# A Minibinder Against a YCII-Related Protein

The surface that this binder covered was a patchwork of helices, strands and a proline-containing loop, with many nonpolar side chains and some polar ones among them. It belonged to our target, an archaeal YCII-related domain-containing protein.

Target sequence: MVKKLYFFCIIKPYRQDFITNPNIEENKIMSDHFNYLKGLLKQKKLYLAGPTLIPEDPTGIIILEAETEEEATKLLNEDPSIKSGMQKIVEFRPIRLSLTRNS

The starting design, a helical minibinder of 83 residues: SSDSIAAYAQGAFGMMWIAPLLVQYFKKQKKKKLSGKERRKLQRKIRKLEKILEVLLEEYEEEGDEDLAEQARELLEEVRELQ

Every structure and binding outcome here was predicted, with no laboratory measurement behind it. Each mutant carried one mutation in the binder and was compared with the working design, the best one up to that point.

## Along the first helix

We began with Pro20→Phe, at a proline that rested on target Pro51. The modelled interface deteriorated. Phenylalanine kept that contact and reached target Leu53, but binder Trp17 lost target Met30, and binder Ile18 lost target Ile19. The larger side chain may have unseated its neighbours.

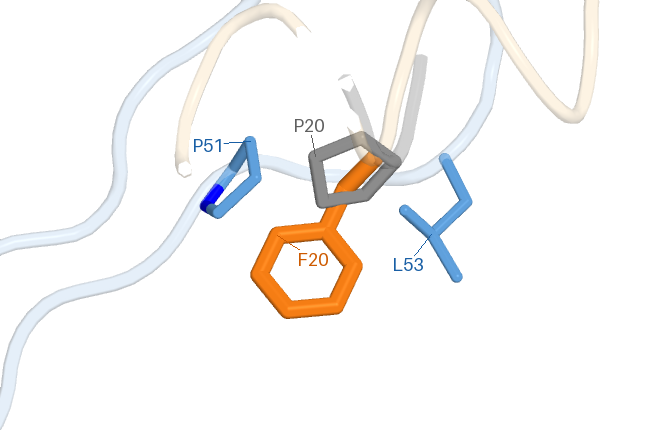
Pro20→Phe, with the old side chain in gray, the new one in orange, and target Pro51 and Leu53 in blue. Each close-up shows one of several predicted models, with close polar atoms joined by dashes; a bond that most other predictions lack is treated as absent in the text.

Tyr25→Arg replaced a ring lying against target Thr20 and Pro55. This mutant was less likely to bind, by the model. Arginine touched the same residues, while binder Lys28 lost target Pro55. A flexible, charged chain probably covered the proline less well than a flat ring.

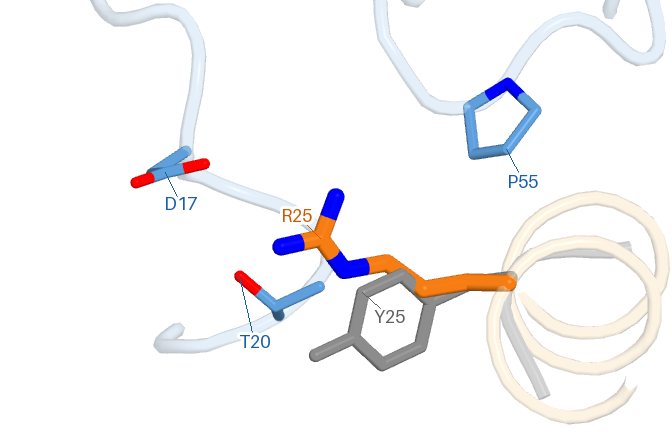
Tyr25→Arg beside target Asp17, Thr20 and Pro55.

Next came Gln10→Ile, where glutamine had a backbone hydrogen bond with target Ser31. The modelled interface was about as good as before. Isoleucine found no lasting partner, suggesting that the bond contributed little. Glutamine stayed.

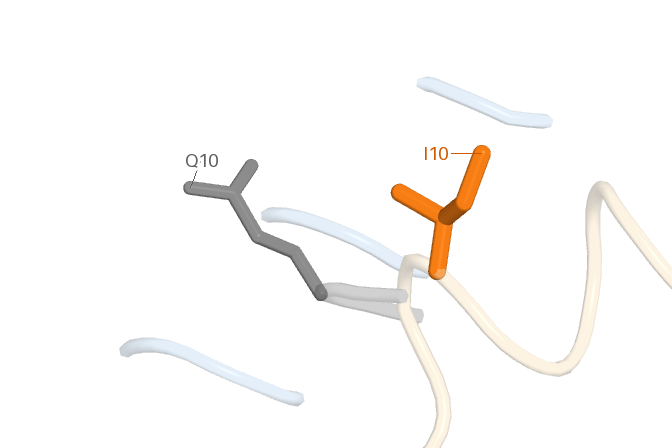
Gln10→Ile, with the old binder laid onto the new pose and no target residue near enough to draw.

Leu22→Met changed a side chain that leaned on target Ile19. It was computed to be roughly neutral, and leucine was retained. Methionine only grazed that isoleucine, so close packing here seemed dispensable.

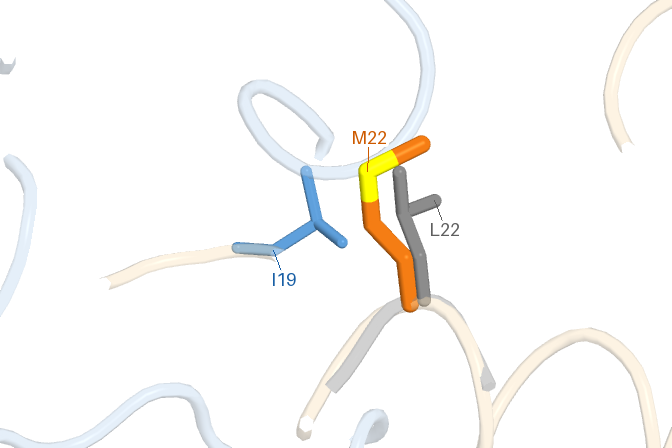
Leu22→Met next to target Ile19.

## Around the target's Phe34 helix

Met16→Tyr altered a residue that sat against target Phe34. The mutation was computed to be unfavorable. Tyrosine added target Leu37, Ala49 and Gly50, and binder Phe13 settled onto target Ser31. However, binder Ile18 lost target Met30, binder Leu22 lost target Ile19, and the salt bridge from binder Asp65 to target Lys38 broke. Accommodating the ring apparently cost more than it gained.

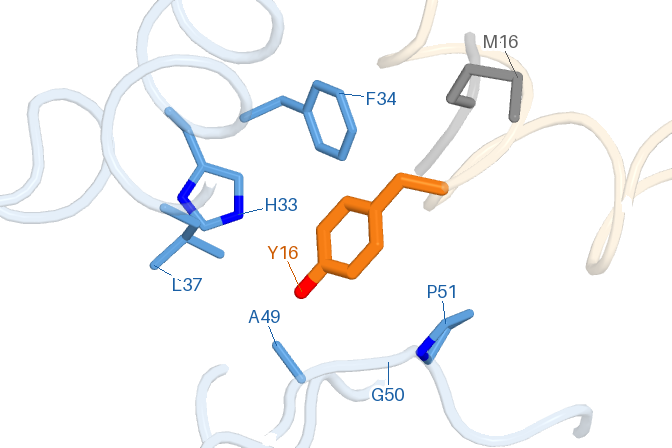
Met16→Tyr among target Phe34, Leu37, Ala49 and Gly50.

Gly14→Leu put a side chain where glycine had just brushed target Met30 and Ser31. By the model, binding became less likely. Leucine met target Asn27 and Met30, and the binder shifted. Its Phe13 gained target Phe34, but its Trp17 lost target Met30, His33 and Gly60. There was probably too little room for leucine.

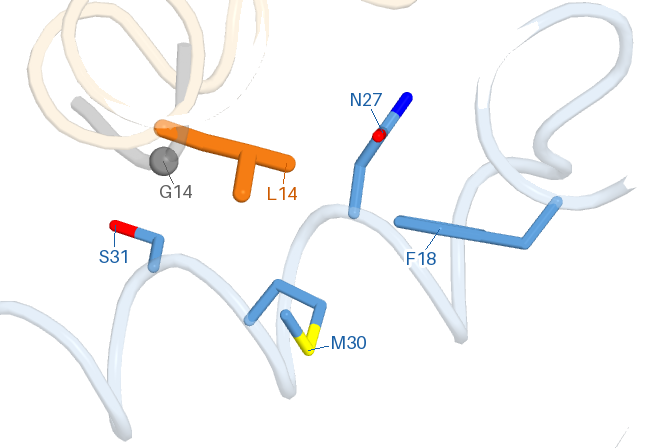
Gly14→Leu with target Phe18, Asn27, Met30 and Ser31.

On the binder's third helix, Leu68→Lys replaced a residue nestled against target Phe34 and Lys38. The modelled interface deteriorated sharply. The binder could no longer be placed reliably, so there were no new contacts to trust. Plausibly, the mutation removed nonpolar packing while setting one positive charge beside another.

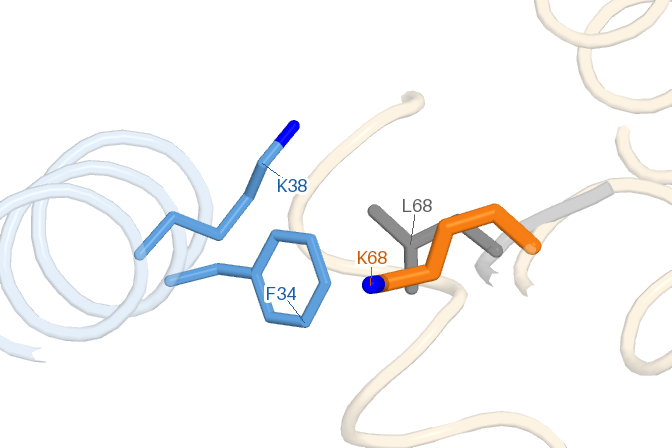
Leu68→Lys with target Phe34 and Lys38.

Back on the first helix, Trp17→Tyr changed a residue touching target Met30, His33, Phe34 and Leu37, along with Ala49, Gly50, Pro51 and Gly60. This mutant was far less likely to bind, by the model. Tyrosine held only target His33, Phe34 and Pro51, although binder Leu22 gained target Thr20. The smaller ring seemed unable to span the pocket between helix and strands.

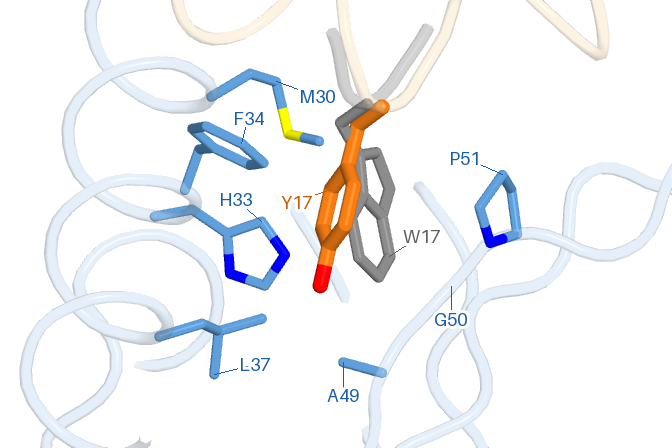
Trp17→Tyr amid target Met30, His33, Phe34, Leu37, Ala49, Gly50 and Pro51.

## Beside the target's Pro55 loop

Tyr25→Lys took us back to the ring over target Thr20 and Pro55. The change was computed to be unfavorable. Like arginine, lysine kept both partners while binder Lys28 slipped off target Pro55, again suggesting that a charged chain was a poor substitute for a ring.

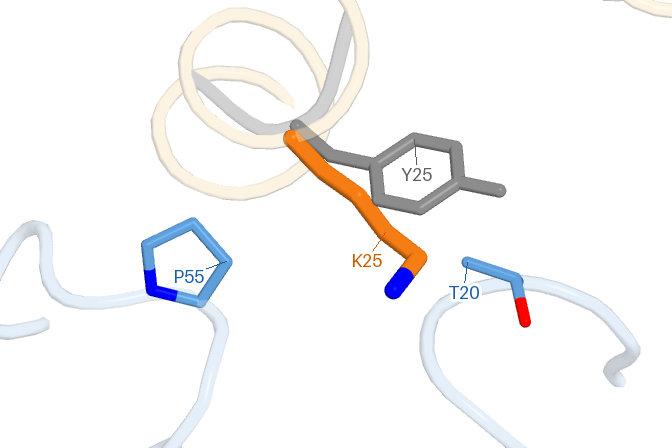
Tyr25→Lys beside target Thr20 and Pro55.

Tyr25→Phe removed only the hydroxyl from that same ring on target Thr20 and Pro55. Binding was about equally likely, by the model, and tyrosine stayed. Phenylalanine preserved both contacts, though binder Leu22 lost target Ile19. The ring appeared to matter more than its hydroxyl.

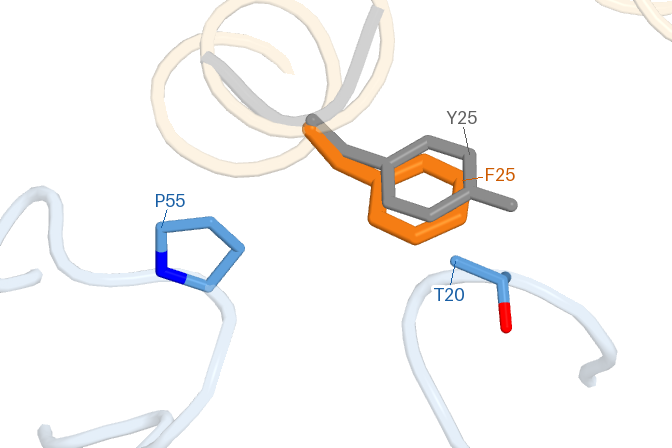
Tyr25→Phe beside target Thr20 and Pro55.

Leu21→His exchanged a side chain surrounded by target Ile19, Leu53, Ile54, Pro55 and Pro58. Here the modelled interface deteriorated. Histidine lay against target Pro51, Pro58 and Thr59 and hydrogen-bonded to the backbone of target Thr52, while binder Tyr25 lost target Pro55. The polar bond probably did not repay the lost nonpolar packing.

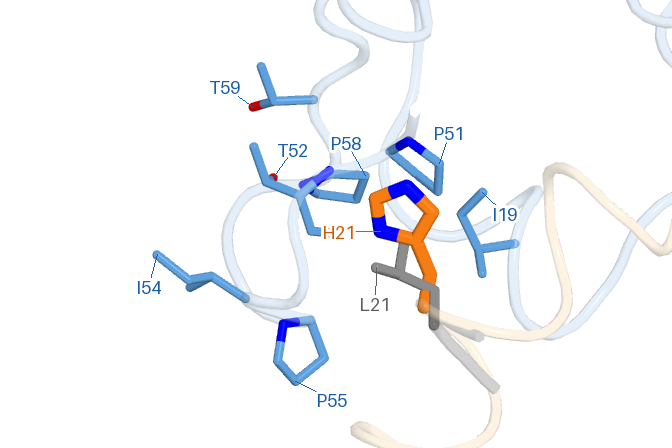
Leu21→His with target Ile19, Pro51, Thr52, Pro55, Pro58 and Thr59.

## The early turns of the first helix

Ala7→Val enlarged a residue that scarcely reached target Ile24. It was computed to make little difference, so alanine remained. Valine made no persistent contact, and the position probably lay outside the interface proper.

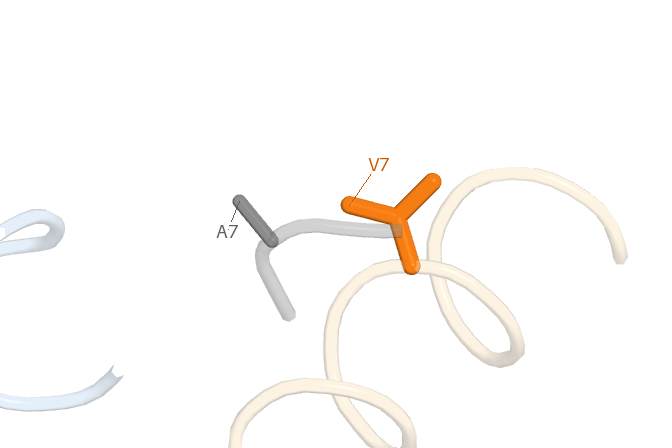
Ala7→Val, with the old binder overlaid on the new pose and no target residue within drawing distance.

Phe13→Tyr added a hydroxyl to a ring that skimmed target Ser31 and Phe34. The modelled interface improved, and this mutant became the working design. Tyrosine pressed against target Ser31 and Asn35 and formed a backbone hydrogen bond with that serine, as did binder Gly11 and Gly14. The more polar ring may have suited these polar neighbours and helped seat the helix.

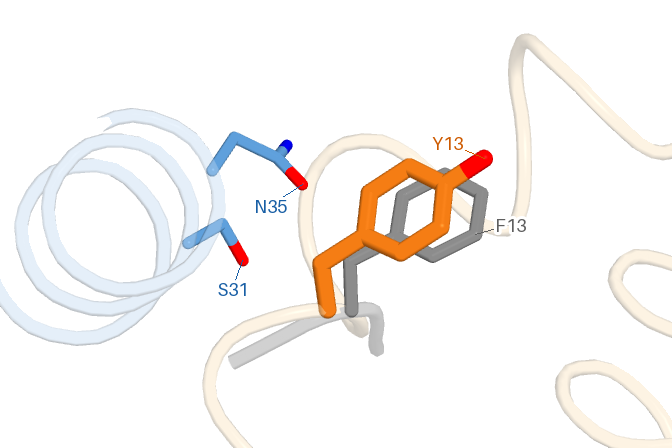
Phe13→Tyr next to target Ser31 and Asn35.

## Between target Ile19 and Pro55

With binder Tyr13 in place, Tyr25→Ile replaced the ring covering target Thr20 and Pro55. By the model, the mutant was less likely to bind. Isoleucine kept both contacts, and binder Trp17 gained a hydrogen bond to target His33. Yet binder Trp17, Pro20 and Leu21 lost target Gly60, Pro51 and Pro58, respectively. Being nonpolar was apparently not enough without the flat aromatic shape.

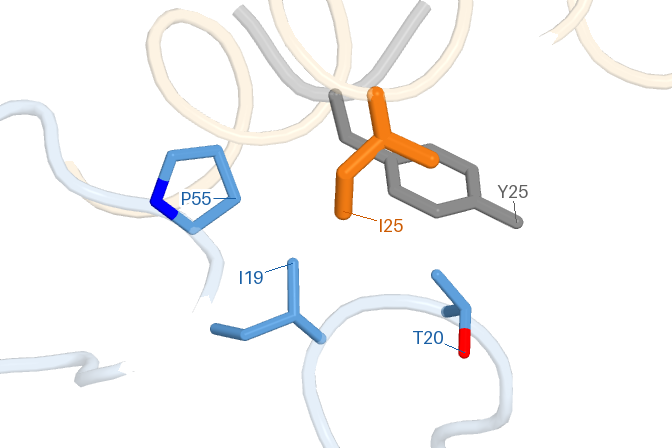
Tyr25→Ile with target Ile19, Thr20 and Pro55.

Leu21→Ile moved the branch point of the side chain touching target Ile19, Leu53, Ile54, Pro55 and Pro58. This was computed to be favorable and entered the working design. Isoleucine kept target Ile19 and Pro55, gave up the others and picked up target Pro51, while binder Lys28 gained packing against target Glu56. Its shape may have fitted better, though the contacts alone did not explain the gain.

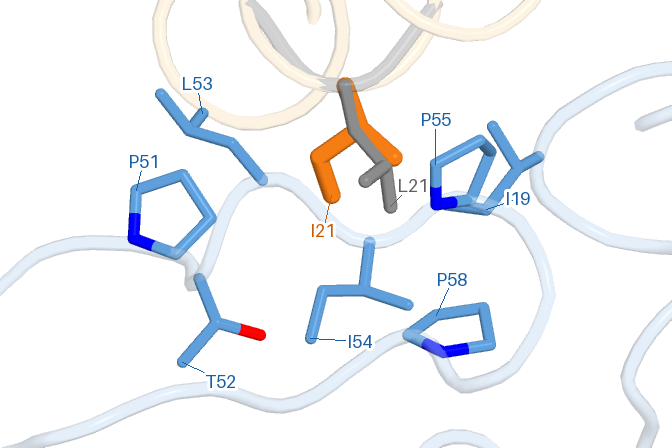
Leu21→Ile among target Ile19, Pro51, Leu53, Ile54, Pro55 and Pro58.

## At target Ser31

Tyr13→Leu changed a residue that, in this working design, lay against target Ser31 and shared a backbone hydrogen bond with it. The mutation was computed to be strongly unfavorable. Leucine retained both interactions, and binder Pro20 lost target Pro51. So small a change in contacts hardly accounted for the drop; perhaps the ring had helped orient the helix.

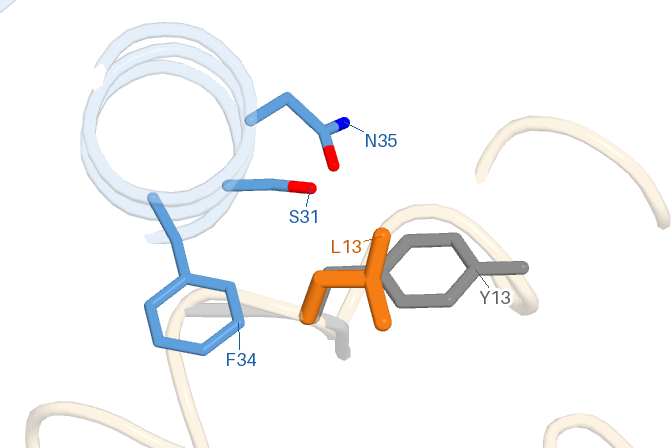
Tyr13→Leu with target Ser31, Phe34 and Asn35.

## The whole interface

The best design carried Phe13→Tyr and Leu21→Ile. By the model, it was far more likely to bind than the starting design, and its interface was predicted with confidence.

Final sequence: SSDSIAAYAQGAYGMMWIAPILVQYFKKQKKKKLSGKERRKLQRKIRKLEKILEVLLEEYEEEGDEDLAEQARELLEEVRELQ

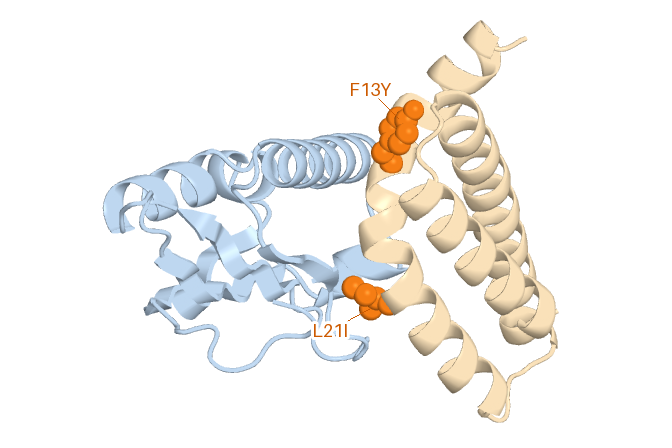
The final complex, with the target in pale blue, the binder in pale orange, and the Phe13→Tyr and Leu21→Ile side chains as orange spheres.

So what did this target want from a binder? The predictions favored a helix with tryptophan at position 17, filling the pocket between the target's helix and strands. Facing target Ser31, they favored tyrosine at binder position 13 and a compact glycine at 14. Toward the target's loop, they preferred isoleucine at binder position 21 and either tyrosine or phenylalanine at 25. They also favored keeping binder Leu68 against target Phe34 and Lys38. Salt bridges from binder Lys28 to target Glu56 and from binder Asp65 to target Lys38 completed the modelled interface, though neither was tested directly.

The predictions disfavored extra bulk at binder positions 14, 16 and 20, histidine at 21, and nonaromatic replacements at 25. Most of all, they argued against a smaller ring at 17, lysine at 68 and leucine at 13. A side chain that touched more of the target often fared worse in the model when its neighbours lost their own contacts.